Fitting a Minibinder to a Mesorhizobium Phosphohydrolase-Associated Domain

How does a small helical protein grip a surface where oily and charged groups lie side by side? This site, on a phosphohydrolase-associated domain-containing protein from an unclassified Mesorhizobium, mixes hydrophobic side chains, glutamates, lysines and a loop with exposed backbone. A binder has to cover the greasy parts without leaving polar groups stranded away from water.

The target sequence: MPMGRLTKGVFNPDEIEVLSRVFAATSAANETEEQKEHRASRIIANYMAGITDERELIELSRKPLGR

The starting minibinder, 81 residues long: SKEELEKIKEKLKKAIKETKDEKDREDYKRILKIVEELIKEINSPEGKRKAKERFIRFMKDIRTPNTEIYIILIEILAALQ

Modelled complex:
Amino acid sequence: MPMGRLTKGVFNPDEIEVLSRVFAATSAANETEEQKEHRASRIIANYMAGITDERELIELSRKPLGR
Amino acid sequence: SKEELEKIKEKLKKAIKETKDEKDREDYKRILKIVEELIKEINSPEGKRKAKERFIRFMKDIRTPNTEIYIILIEILAALQ
């Protein structure tokens, strides 16, 4: 039940705003809805792992191959 | 963007039909209702700004989000950027 670990986090509105800005800044062309869900889940997972700075989260999302 | 909110609206309709948790279904229904209203409001920069403020206030009422609901909230707020 690995997905159950993500359902118990409580983010306040300020945290959701940070996560949404990261999601918007890391958007890719021609993403399917499933790909969008996976990207959002990854951003959430990084945030829960302690990477809470908006700029760092964006940089992590933009460096899959060192770009 | 208005197109992204339309896609989210369809995703919410599917979630309402498929979820087995009545509390989650009620959350999805509340979110769907506000998305339908936001779509009508985002036709100008001022409307978009007001829609974002309204959605932020709405999020304070979501009490038991699961990961799927969090993803949807993130997507909606990003579409209002």

All structures and binding effects here come from computation, and none from measurement. Each step alters the current lead, at first the starting design, and is judged against it.

What happens when binder Leu77, in helix 4, changes to Ile?

Prediction: The change is predicted to be deleterious. Leucine lies against target Ile16, Glu17 and Ser20, whereas isoleucine keeps only Ser20, and binder Gln81 loses its hydrogen bond to that serine. Branching nearer the backbone probably covers this patch less well. Leu77 stays.

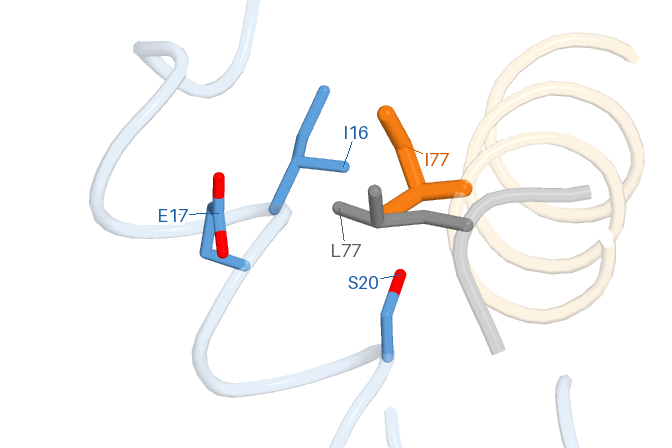
Leu77 to Ile near Ile16, Glu17 and Ser20, with the old side chain gray, the new one orange and target residues blue. Throughout, dashed lines are the polar contacts of just the one model drawn; some don't hold up in repeat predictions, and the text doesn't count them.

What about the next residue along the binder, Ala78 to Met?

Prediction: A strongly deleterious effect is predicted. Alanine nestles against target Ser20, Phe23 and Ala24; with methionine, the binder can no longer be placed reliably. The likely reason is that the helices approach too closely for a long side chain. Ala78 is kept.

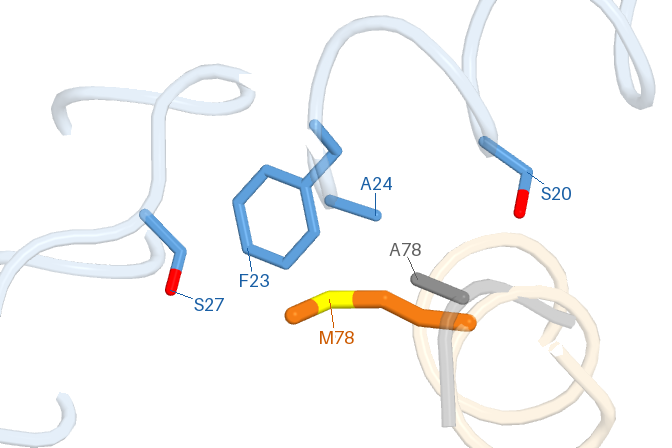
Ala78 to Met, with target Ser20, Phe23, Ala24 and Ser27.

Does it matter if binder Glu75, also in helix 4, is shortened to Asp?

Prediction: This is predicted to be highly deleterious. Glutamate rests on target Phe23, despite the like charge of target Glu33 nearby. Aspartate yields no trustworthy arrangement, so its contacts are unknown. Perhaps the shorter chain offers the ring less hydrocarbon and draws its charge into the interface. Glu75 remains.

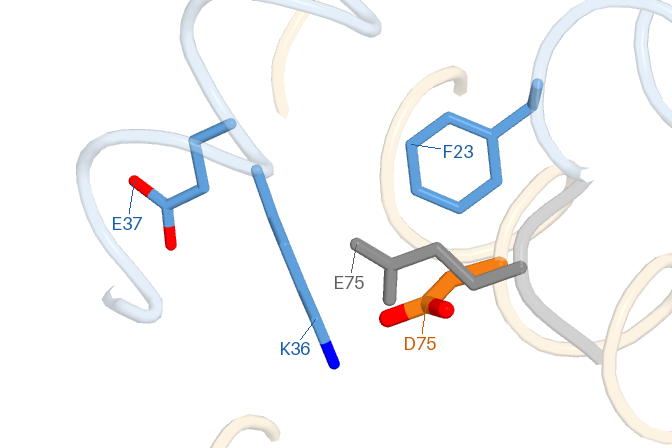
Glu75 to Asp, with target Phe23, Lys36 and Glu37.

How does the design fare with binder Thr67 to Gln, early in helix 4?

Prediction: The change is predicted to be beneficial. Threonine's hydrogen bond to the backbone of target Thr7 goes, glutamine just grazes target Ser41, and binder Ile74 gains contact with target Ile16. The helix may seat better, though the contacts do not clearly explain the gain. Gln67 enters the current lead.

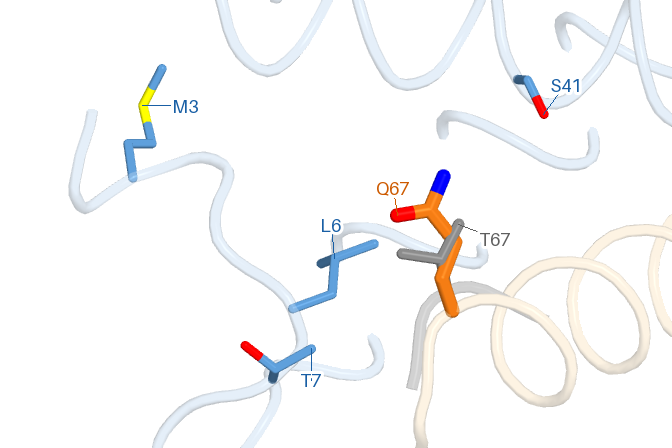
Thr67 to Gln, with target Met3, Leu6, Thr7 and Ser41.

What if one positive residue replaces another, binder Lys11 to Arg in helix 1?

Prediction: The swap is predicted to be neutral. Lysine leans on target Glu33 and forms a salt bridge with it, while arginine pairs with target Glu37 instead. One ion pair seems worth about as much as the other, and the current lead keeps lysine.

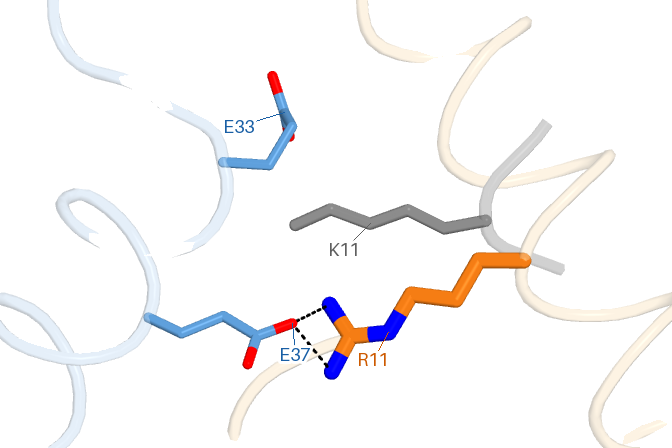
Lys11 to Arg, with target Glu33 and Glu37.

In the middle of helix 4, what follows from binder Ile74 to Lys?

Prediction: A large deleterious effect is predicted. Isoleucine sits among target Ile16, Leu19, Ser20, Phe23 and Ile44. With lysine the binder docks differently, and the new residue meets target Val10, Phe11 and Met48, hydrogen bonding to the Val10 backbone. The cost of burying a charge plausibly drives it from the original pocket. Ile74 stays.

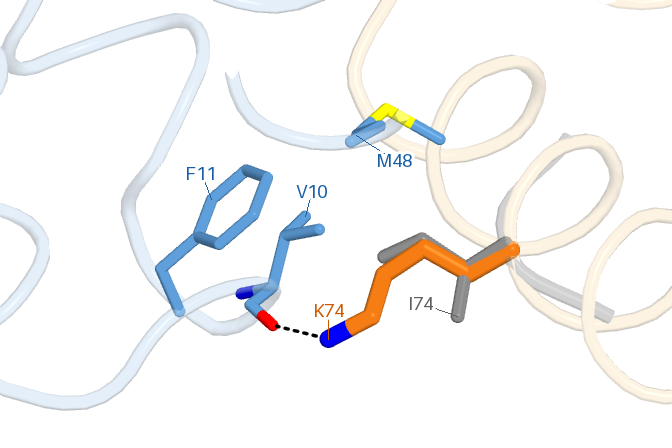
Ile74 to Lys, with the old binder laid onto the new pose beside target Val10, Phe11 and Met48.

And an uncharged replacement, Ile74 to Met?

Prediction: This too is predicted to be strongly deleterious. Methionine retains target Leu19, Ser20, Phe23 and Ile44 but trades Ile16 for Ala40, which binder Ile71 stops touching. Such similar contacts hardly account for so large a loss; a long, flexible chain may fit less snugly than a compact, branched one. Isoleucine is retained.

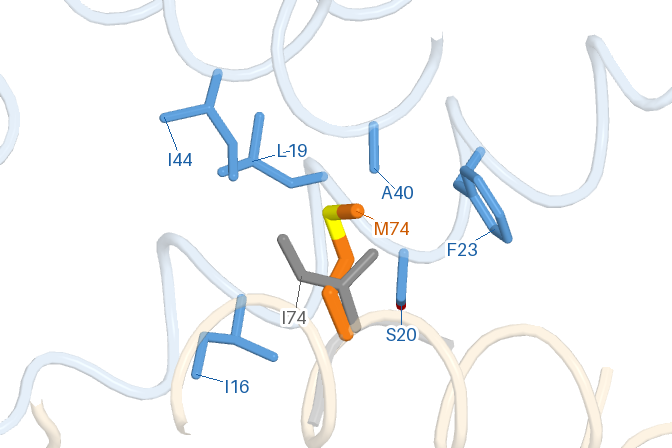
Ile74 to Met, with target Ile16, Leu19, Ser20, Phe23, Ala40 and Ile44.

At the binder's C-terminus, what does Gln81 to Ala do?

Prediction: It is predicted to be deleterious. Glutamine hydrogen bonds to target Ser20, whereas alanine makes no lasting contact with the target. Losing that polar link is the simplest explanation, and Gln81 is kept.

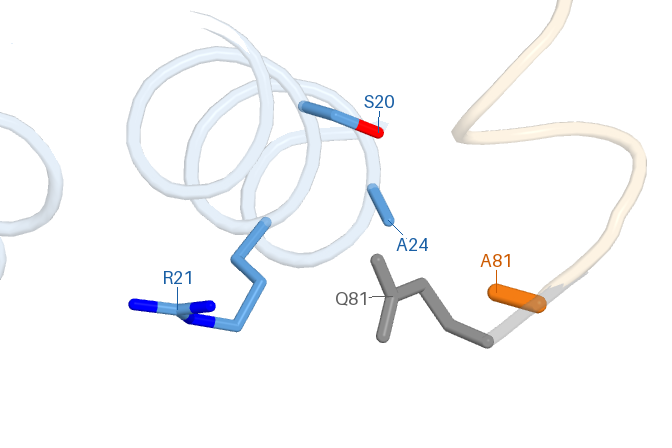
Gln81 to Ala, with target Ser20, Arg21 and Ala24.

What about binder Pro65 to Asp, in the loop before helix 4?

Prediction: A beneficial effect is predicted. Proline lies against target Phe11, while aspartate only brushes target Lys8, Gly9 and Val10. Elsewhere, binder Lys7 gains a salt bridge to target Glu33 and binder Gln67 reaches target Ile44, although Ile74 leaves Ile16. The gain may come from a general resettling more than from aspartate's own contacts. Asp65 joins the current lead.

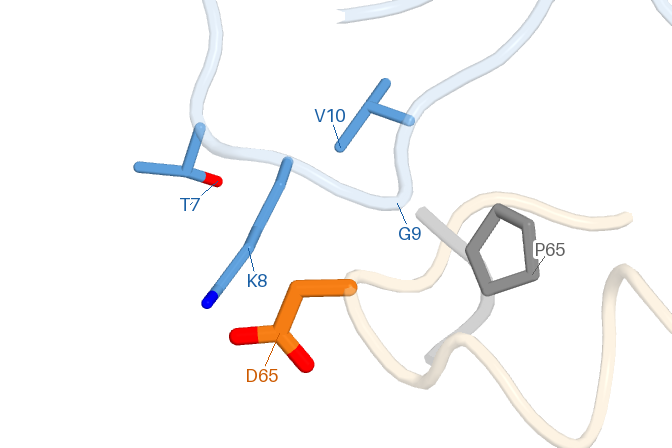
Pro65 to Asp, with the old binder laid onto the new pose beside target Thr7, Lys8, Gly9 and Val10.

How does the same loop respond to binder Thr64 to Met?

Prediction: The change is predicted to be severely deleterious. Both residues merely skim target Gly9 and Val10, so local contacts say little. Farther off, binder Leu73 loses target Ile16 as Ile74 regains it, and the Ile74 backbone loses a hydrogen bond to target Ser20. Threonine may help shape the loop that positions helix 4, and it stays.

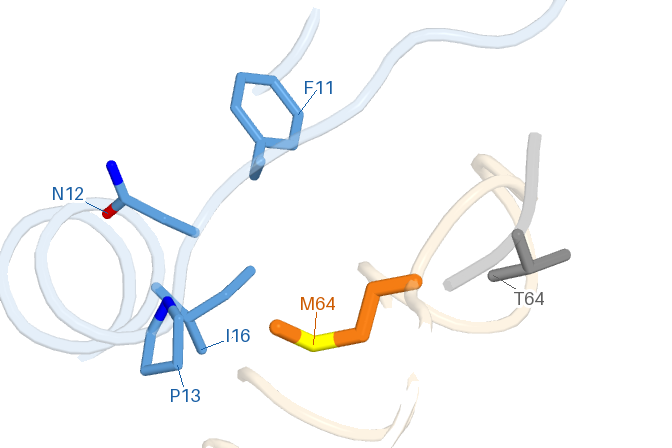
Thr64 to Met, with target Phe11, Asn12, Pro13 and Ile16.

Back in helix 4, what is the effect of binder Ile71 to Leu?

Prediction: It is predicted to be deleterious. Isoleucine touches target Ala40, and leucine adds Ile44. However, binder Leu73 loses target Ile16, and binder Glu75 comes near the like charge of target Glu33. The different branching may nudge the helix at a net cost. Ile71 remains.

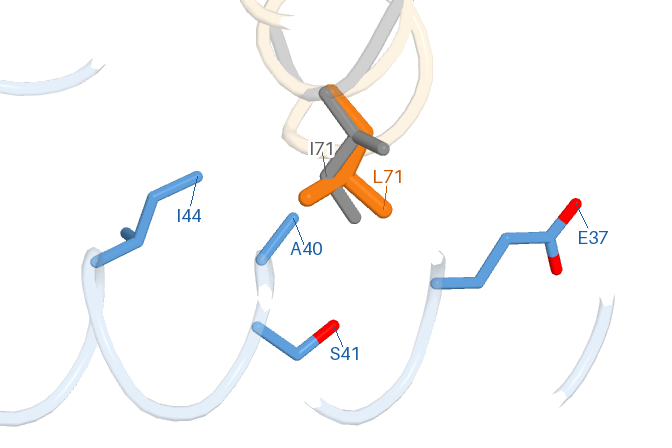
Ile71 to Leu, with target Glu37, Ala40, Ser41 and Ile44.

What happens when binder Lys11 to Arg, Met59 to Leu and Glu75 to Met come together?

Prediction: The combination is predicted to be beneficial. Lys11, by now bridging target Glu33 and Glu37, gives way to an arginine paired with Glu37 alone. In helix 3, Leu59 covers target Pro13 and Ile16 as methionine did. Met75 keeps target Phe23 and adds contact with Glu37, while binder Lys60 and Leu73 lose their contacts with Pro13 and Ile16, respectively.

Removing an acid near the target's glutamates makes chemical sense, and Arg11 alone was predicted to be neutral earlier, but no single change can be credited. All three pass into the current lead.

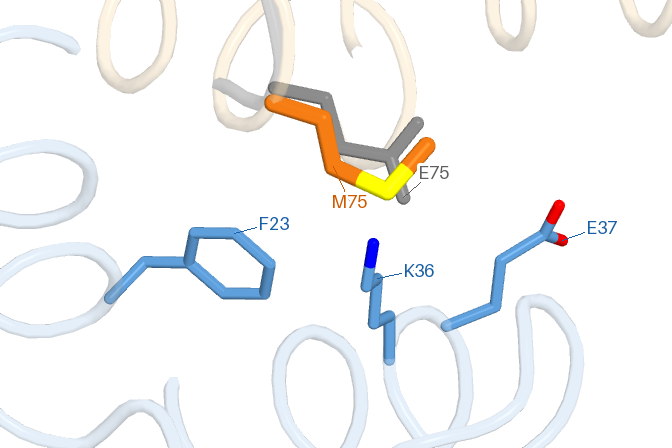
Glu75 to Met, with target Phe23, Lys36 and Glu37.

What if the binder's loop now reverts, Asp65 to Pro?

Prediction: The reversal is predicted to be neutral. Proline skims target Gly9 and Val10 much as aspartate does, lacking only the faint touch on Lys8. Aspartate's earlier advantage apparently depends on the surrounding design. Asp65 is carried on.

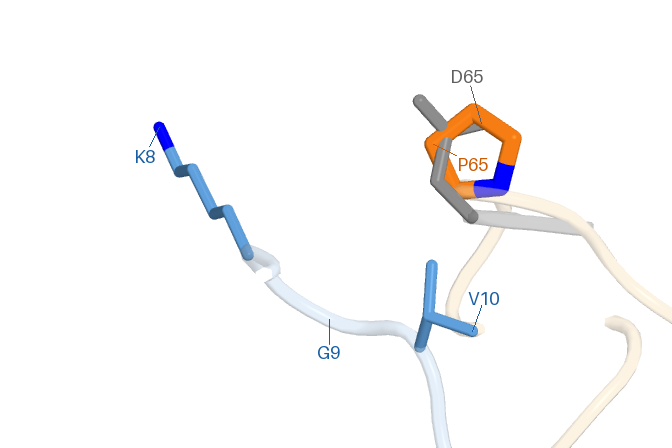
Asp65 to Pro, with target Lys8, Gly9 and Val10.

How does binder Tyr70 to Glu, in helix 4, play out?

Prediction: A deleterious effect is predicted. Tyrosine covers target Val10, Phe11 and Ile16 and hydrogen bonds to the Phe11 backbone. Glutamate keeps that bond and touches Gly9 and Phe11, but gives up Val10 and Ile16. This suggests that the ring's nonpolar surface matters beyond the hydrogen bond. Tyr70 stays.

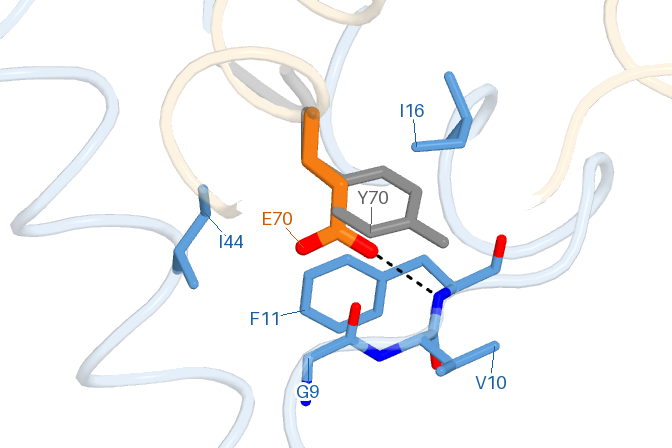
Tyr70 to Glu, with target Gly9, Val10, Phe11, Ile16 and Ile44.

And the opposite exchange in helix 1, binder Glu4 to Tyr?

Prediction: This one is predicted to be neutral. Glutamate forms a salt bridge with target Lys36 but also lies near the like-charged target Glu33. Tyrosine simply rests against Lys36. Attraction and repulsion disappear together and may roughly cancel. The current lead keeps Glu4.

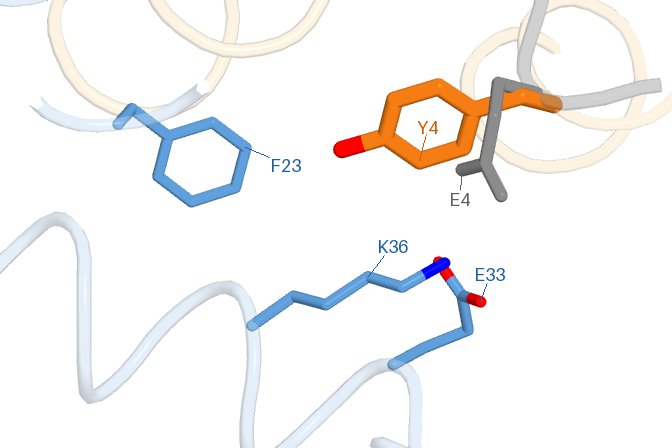
Glu4 to Tyr, with target Phe23, Glu33 and Lys36.

What does trimming binder Ile74 to Val do?

Prediction: The effect is predicted to be neutral. Valine holds on to target Leu19, Ser20 and Phe23, though it loses Ile44 and the backbone hydrogen bond to Ser20. Like isoleucine, and unlike lysine or methionine, it is compact and branches at the beta carbon, which may be what this pocket prefers. Ile74 is retained.

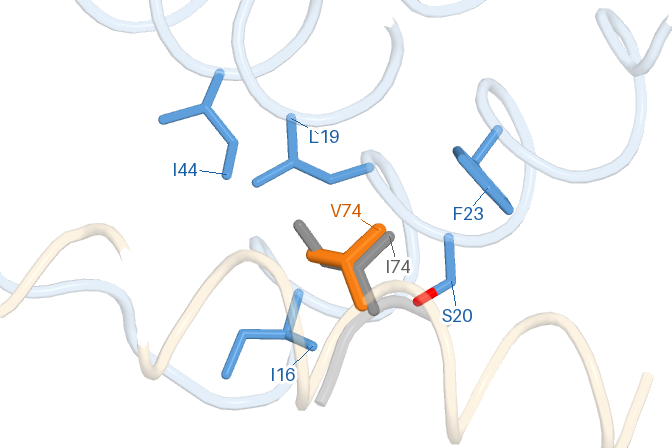
Ile74 to Val, with target Ile16, Leu19, Ser20, Phe23 and Ile44.

What about binder Glu68 to Ser, early in helix 4?

Prediction: The change is predicted to be neutral. Neither residue touches the target consistently, which probably explains the tolerance. Binder Glu4 loses both its salt bridge to target Lys36 and its closeness to Glu33, with no evident net cost. Glu68 stays.

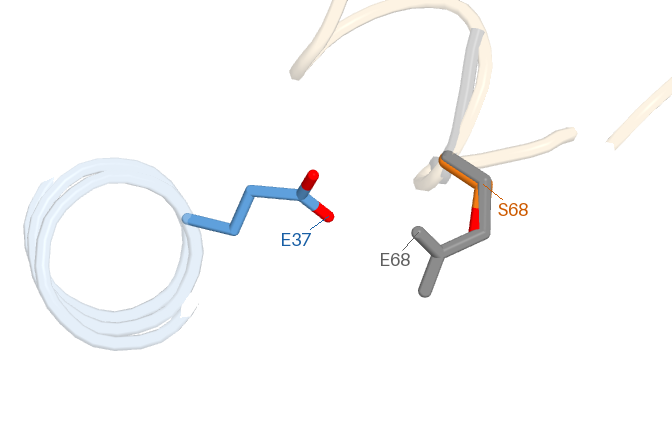
Glu68 to Ser, with target Glu37.

The best design overall carries Lys11 to Arg, Met59 to Leu, Pro65 to Asp, Thr67 to Gln and Glu75 to Met. It is predicted to bind far better than the start, and its interface is modelled with confidence.

Its sequence: SKEELEKIKERLKKAIKETKDEKDREDYKRILKIVEELIKEINSPEGKRKAKERFIRFLKDIRTDNQEIYIILIMILAALQ

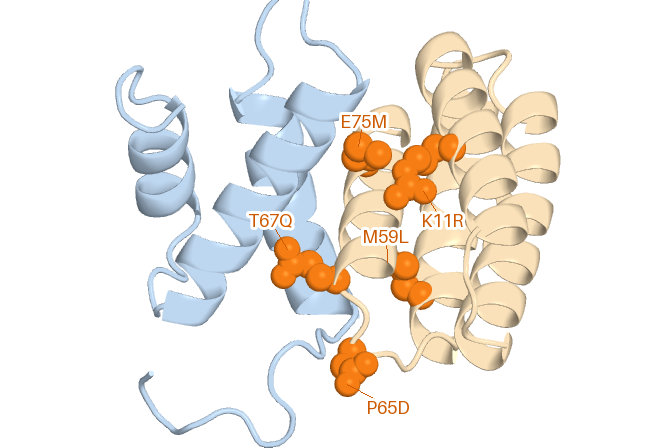
The final complex, with the target pale blue, the binder pale orange and side chains that differ from the start as orange spheres.

So what does this target want? The predictions favor an interface carried by binder helix 4. They call for a compact, beta-branched hydrophobe at 74 against target Leu19 and Phe23, tyrosine at 70 over Val10, Phe11 and Ile16, and a small residue at 78. Shape counts as well, with isoleucine preferred at 71 and leucine at 77. Glutamine suits 67, beside target Ser41 and Ile44, and is preferred to alanine at 81, although that contact is not evident in the final model.

Around this core, the favored design places binder Met75 on target Phe23 and Leu59 on Pro13 and Ile16, both supported only in combination, while binder Lys7 and Arg11 pair with target Glu33 and Glu37. Binder positions 4 and 68 appear tolerant, as does 65 in the final setting. The predictions argue against long or charged side chains at 74, bulk at 78, aspartate at 75, glutamate at 70 and methionine in place of the loop's Thr64.